Client: Which surface of the target, a STAS-like domain-containing protein from Coprobacillaceae, does this minibinder cover?

Target: MEIEIVQYAQGDTAVSYDEGKKCYAEIKKCLNKNERIILNFKDVNYVITAFLNPIIGDLIMENDENIMNRIEIENANNDILNKIKIVKDGALLKRNDLDEE

Starting binder: SNRMREIFDKYAEKIIKAVKGSPELKAKATEALKKLDAMKTAKEMKKLAEKFAEKFKGLSKKASDAFSEMAKALN

Backbone model:
Amino acid sequence: MEIEIVQYAQGDTAVSYDEGKKCYAEIKKCLNKNERIILNFKDVNYVITAFLNPIIGDLIMENDENIMNRIEIENANNDILNKIKIVKDGALLKRNDLDEE
Amino acid sequence: SNRMREIFDKYAEKIIKAVKGSPELKAKATEALKKLDAMKTAKEMKKLAEKFAEKFKGLSKKASDAFSEMAKALN
Repeated sequence: MEIEIVQYAQGDTAVSYDEGKKCYAEIKKCLNKNERIILNFKDVNYVITAFLNPIIGDLIMENDENIMNRIEIENANNDILNKIKIVKDGALLKRNDLDEE
Repeated sequence: SNRMREIFDKYAEKIIKAVKGSPELKAKATEALKKLDAMKTAKEMKKLAEKFAEKFKGLSKKASDAFSEMAKALN
């Protein structure tokens, strides 16, 4: 299943936490169908961390730690890829801390 | 720091909303946000946000005010 991130953006910028949550709801539907997911960043120039937190951070916190193996990132520019890595790494560290509870 | 990033994210959304409906102002605001996002310290981000508040003063009062509020929050 391909998800077009630009549909959750304001023009070419994804700067809304609420739209990130809506996007994550769509990702969850695809995961429940056992579908491989493509996050397509075509026509997206800029994102903020608050947008990425639900679609990457909550994804990792609420699912198996290997959930990112089911996600493919396409057409993301280098700045977006760097932010995705930061959010992913942060969520994986936070997840490991909580597993001791 | 997490506090600096939280402040940036809050006001980044507010700034983009403030220029909605003007593709030219949105492009300028997006480039300003990219430069602010690259700042390593709250002090650097505050100084740059103050510069952008002044730059947008004649272009969009809402955007200029949002940049100014970001700078004040970065105290």

Consultant: It covers target loop residues around Gln10 to Ser16 and Asn45 to Ile48, plus helical Ala50 and Lys83, using its first two helices. All structures and outcomes here are computed, not measured.

Client: What happens if the binder changes Asp9 to Glu, Glu13 to Gln and Lys26 to Arg?

Consultant: This candidate is predicted to bind better and becomes the current lead. In helix 1, the longer Glu9 keeps the hydrogen bond to the target's Ala50 backbone and adds bonds to Thr49. Gln13 trades packing on the target's Val15 and Ser16 for a bond to its Tyr17 backbone. In helix 2, Arg26 still bonds to the target's Gln10 backbone. The changes share the credit.

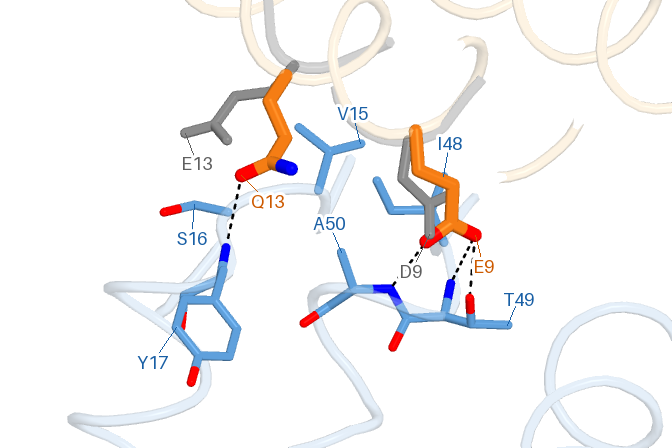
Asp9 to Glu and Glu13 to Gln, old side chains gray and new orange, with target Val15 to Tyr17 and Ile48 to Ala50 in blue. Here and below, any dashes link polar atoms that lie close in one sampled model; the text counts only contacts that most of the models share.

Client: And Glu9 to Gln, Gln13 to Thr and Lys20 to Arg?

Consultant: Together they are predicted to be very damaging. Gln9 preserves the hydrogen bonds but lacks the charge, and the shorter Thr13 bonds to the backbone of target Val15 instead of Tyr17. Either could matter, as could Arg20, which still only grazes target Gln10.

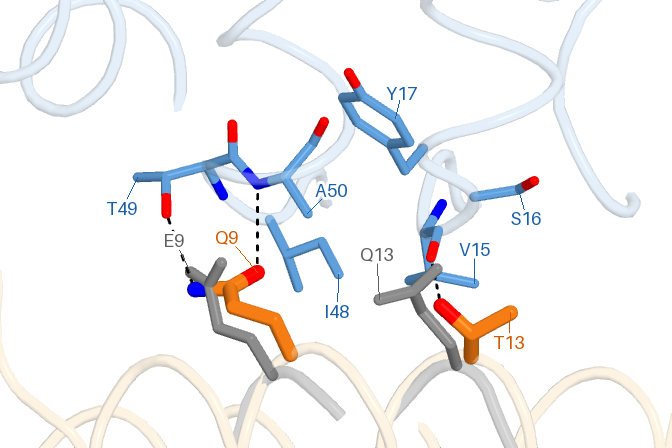
Glu9 to Gln and Gln13 to Thr, near target Val15, Tyr17 and Thr49.

Client: How about Gln13 to Glu, Ile16 to Met and Thr30 to Ala?

Consultant: The candidate is predicted to bind much worse, with no reliable placement. In the current lead, Ile16 rests against the target's Gln10, Thr13 and Val15, while Thr30 bonds to its Thr13. Alanine cannot make that bond, which may contribute.

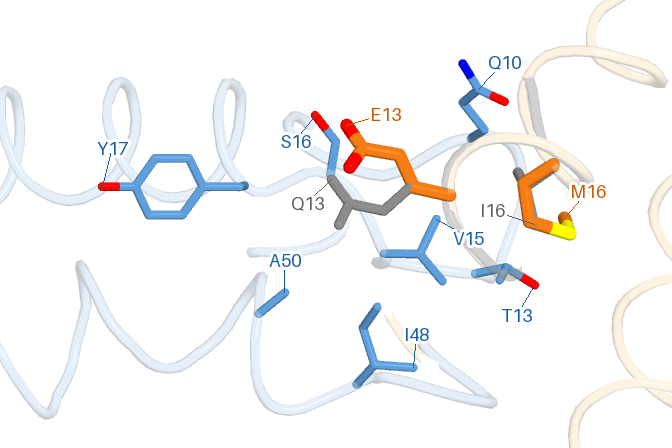
Gln13 to Glu and Ile16 to Met, overlaid on the earlier pose near target Thr13, Val15 and Tyr17.

Client: What about Glu31 to Ala alone?

Consultant: It is predicted to be very harmful, leaving the binding position uncertain. Glu31, in helix 2, only brushes target Asn45, so contacts do not explain this.

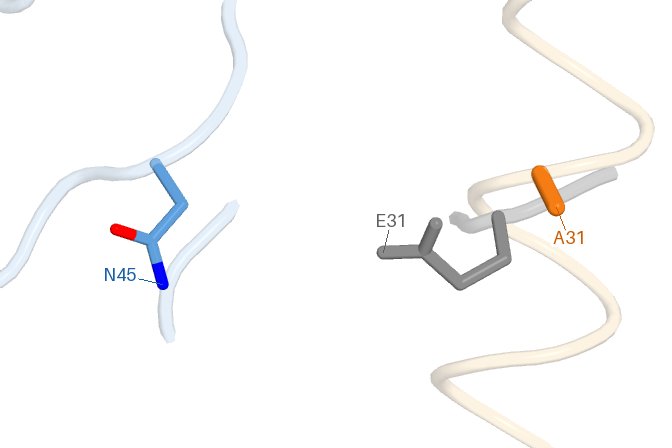
Glu31 to Ala, beside target Asn45.

Client: Suppose we combine Gln13 to Glu, Ala27 to Ser and Asp37 to Glu?

Consultant: That is predicted to bind worse. Glu13 bonds to target Ser16 and gives up Tyr17, perhaps because a carboxylate cannot donate hydrogen bonds as an amide can. Ser27 has no lasting target contact, and Glu37 retains the bond to target Tyr46 and the salt bridge with Lys83.

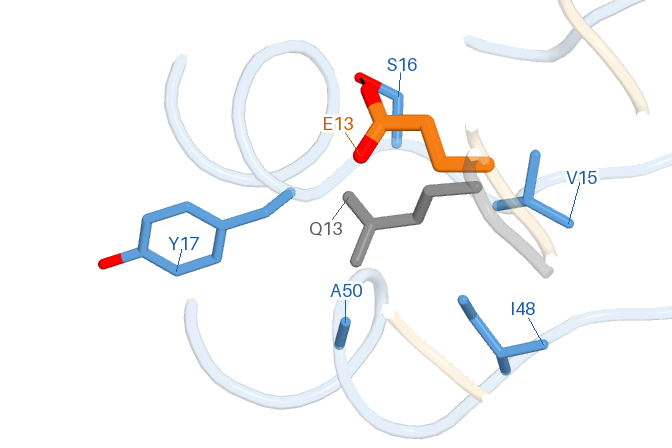
Gln13 to Glu, near target Ser16 and Tyr17.

Client: And Phe8 to His, Ala12 to His and Ile16 to Lys?

Consultant: These are predicted to be highly damaging, and no dependable pose emerges. The original helix 1 residues are nonpolar and lie near the target's Val15, Tyr46 or Ile48. Polar replacements plausibly suit that greasy patch poorly.

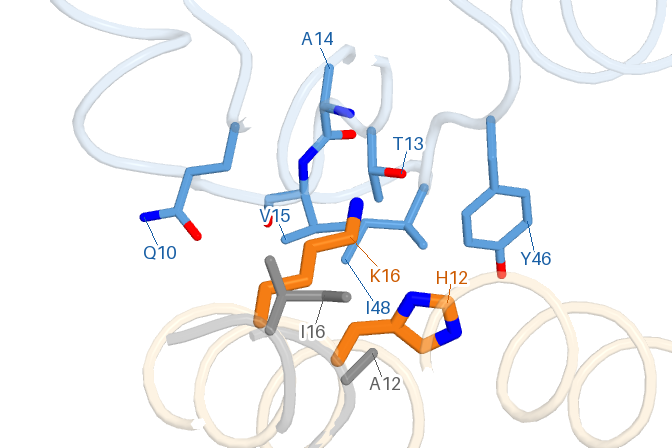
Ile16 to Lys and Ala12 to His, overlaid on the earlier pose near target Val15 and Ile48.

Client: What do Lys20 to Glu, Leu33 to Ile and Lys34 to Met do?

Consultant: The result is predicted to bind far worse, without a clear placement. Leu33 and Lys34 normally lie against target Tyr46, and Lys34 bonds to Asn45. Methionine cannot donate that bond, though the other changes may also be responsible.

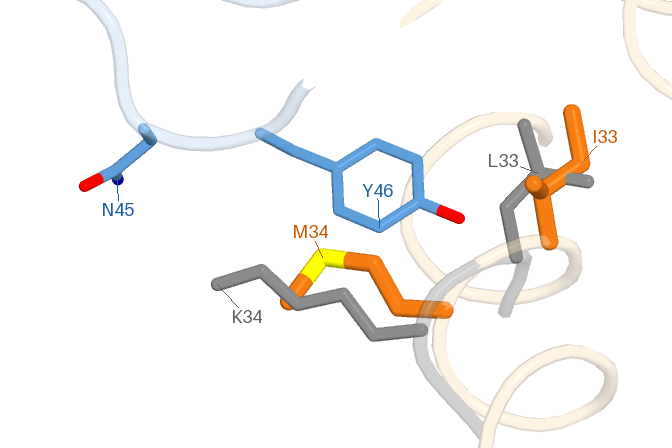
Lys34 to Met and Leu33 to Ile, by target Asn45 and Tyr46.

Client: Then Lys20 to Leu by itself?

Consultant: It is predicted to be very harmful, although leucine sits against target Gln10, which the lysine hardly reaches. The added contact does not explain the loss; this binder loop may depend on lysine in other ways.

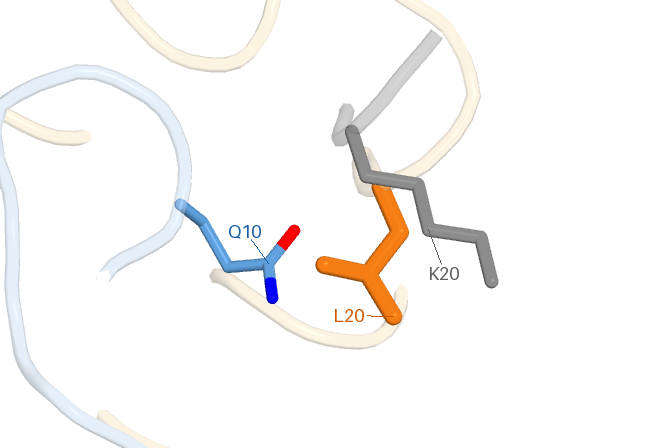
Lys20 to Leu, beside target Gln10.

Client: How does Lys17 to Arg fare?

Consultant: This candidate is predicted to bind much worse. Both side chains are positive and only skim target Gln10 from helix 1, so the interface offers no explanation.

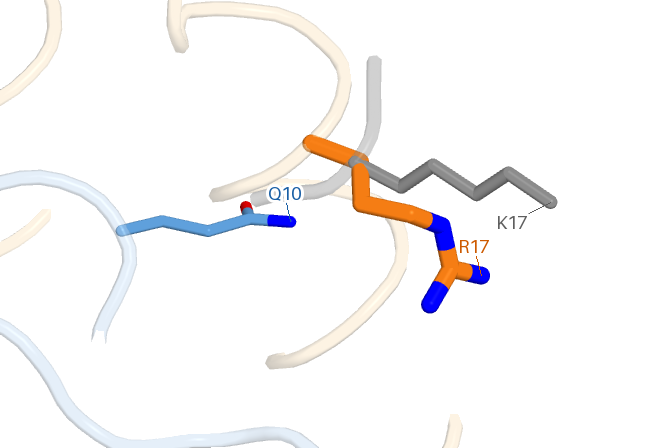
Lys17 to Arg, beside target Gln10.

Client: What of Phe8 to Tyr, Lys20 to Tyr and Thr30 to Ser?

Consultant: The set is predicted to be severely damaging, with no trustworthy pose. Serine keeps a hydroxyl but lacks the methyl that may help Thr30 fit against the target's Thr13 and Tyr46. Losing Lys20 is another suspect.

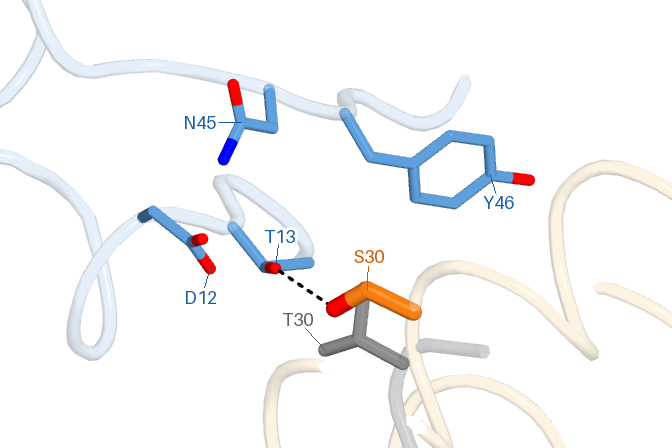
Thr30 to Ser, near target Thr13 and Tyr46.

Client: And Ala12 to Met, Lys20 to Arg and Asp37 to Gln?

Consultant: Again the candidate is predicted to bind far worse, its position unresolved. Neutral Gln37 cannot keep the salt bridge with target Lys83, and Met12 might crowd Val15 and Ile48. Neither effect is separable from that of Arg20.

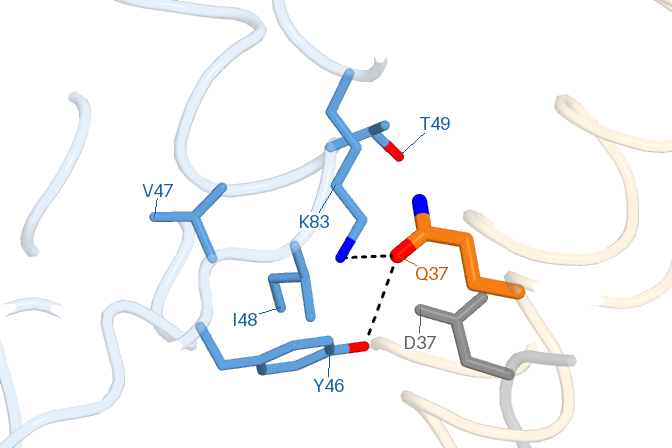
Asp37 to Gln, near target Tyr46 and Lys83.

Client: What about Ala18 to Ser, Ala27 to Ser and Asp37 to Glu?

Consultant: This combination is predicted to be advantageous and becomes the current lead. Glu37, in helix 2, keeps the aspartate's contacts with target Tyr46 and Lys83, despite approaching the negative Asp79. Neither serine steadily touches the target, so contacts leave the gain unexplained. Ser27 and Glu37 also appear in the earlier candidate with Glu13, suggesting that Glu13 hurts, Ser18 helps, or both.

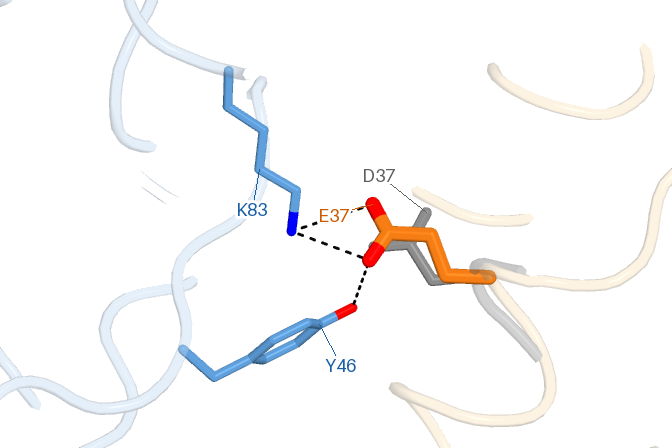
Asp37 to Glu, with target Tyr46 and Lys83.

Client: And Glu9 to Tyr?

Consultant: That is predicted to be very harmful, and the binder finds no convincing placement. Glu9 accepts hydrogen bonds from the target's Thr49 and Ala50 backbone. A bulky, neutral ring probably cannot fit the same way.

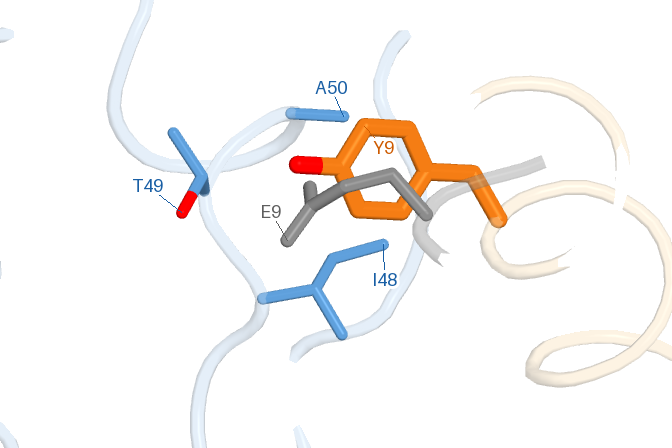
Glu9 to Tyr, near target Ile48, Thr49 and Ala50.

Client: How do Phe8 to Leu, Gln13 to Met and Glu31 to Ser compare?

Consultant: The candidate is predicted to bind much worse, with an uncertain pose. Met13 lacks the amide that bonds to target Tyr17. Phe8 and Glu31 make only glancing contacts, but Glu31 is already known to be sensitive in these predictions.

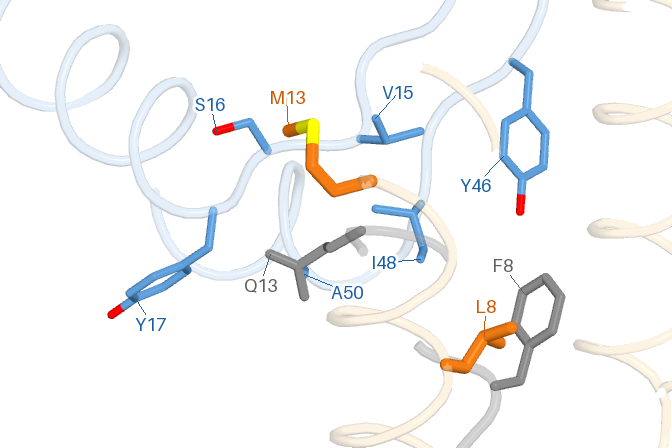
Gln13 to Met and Phe8 to Leu, near target Tyr17, Tyr46 and Ile48.

Client: What about Phe8 to Met, Glu9 to Asp and Leu33 to Ile?

Consultant: They are predicted to be damaging. Asp9 still bonds to the target's Thr49 and Ala50, though its packing shifts from Thr49 to Ala50. Met8 remains peripheral and Ile33 still meets target Tyr46, so no cause stands out.

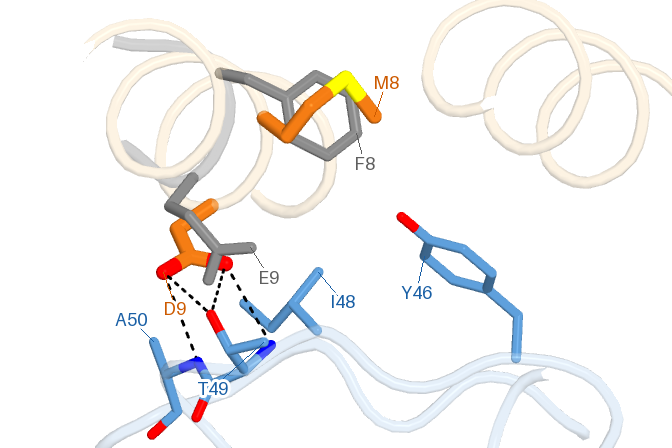
Glu9 to Asp and Phe8 to Met, near target Tyr46, Thr49 and Ala50.

Client: And Arg26 to Ile?

Consultant: It is predicted to be helpful, and becomes the current lead. By this stage Arg26 rests on target Gln10 without its earlier hydrogen bond. Isoleucine keeps that contact, perhaps at less cost than a flexible, charged side chain.

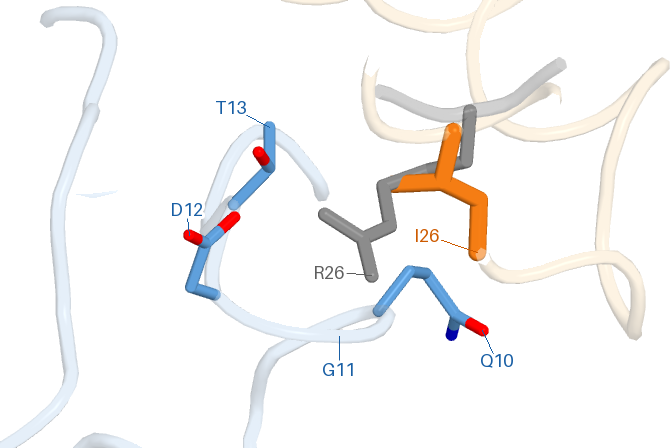
Arg26 to Ile, beside target Gln10 to Thr13.

Client: Which design is best overall?

Consultant: That last candidate, which is predicted to bind far better than the start, with a confidently modelled interface. It carries Glu9, Gln13, Ser18, Ile26, Ser27 and Glu37.

Final binder: SNRMREIFEKYAQKIIKSVKGSPELISKATEALKKLEAMKTAKEMKKLAEKFAEKFKGLSKKASDAFSEMAKALN

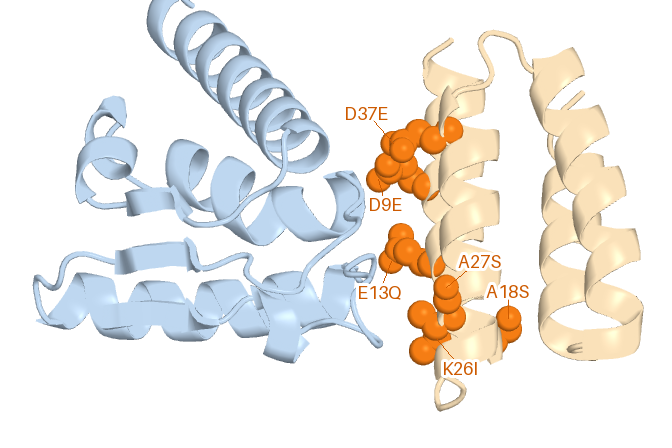
The final complex, target pale blue and binder pale orange, with side chains that differ from the start as orange spheres.

Client: So what does this target want from a binder?

Consultant: In helix 1, the predictions favor glutamate at 9 for the target's Thr49 and Ala50 backbone, glutamine at 13 for its Tyr17 backbone, and nonpolar Ile16 against its Gln10, Thr13 and Val15. In helix 2, they favor Ile26 on target Gln10, Thr30 bonding to target Thr13, and Leu33 and Lys34 against Tyr46, with the lysine bonding to Asn45. An acid at 37 links the target's Tyr46 and Lys83. Most of these preferences rest on grouped changes, so they are tentative.

The predictions disfavor tyrosine at 9 and, less certainly, polar replacements together at 8, 12 and 16. They also argue for keeping the binder's Lys17, Lys20 and Glu31, where single changes are costly despite only faint contact with the target.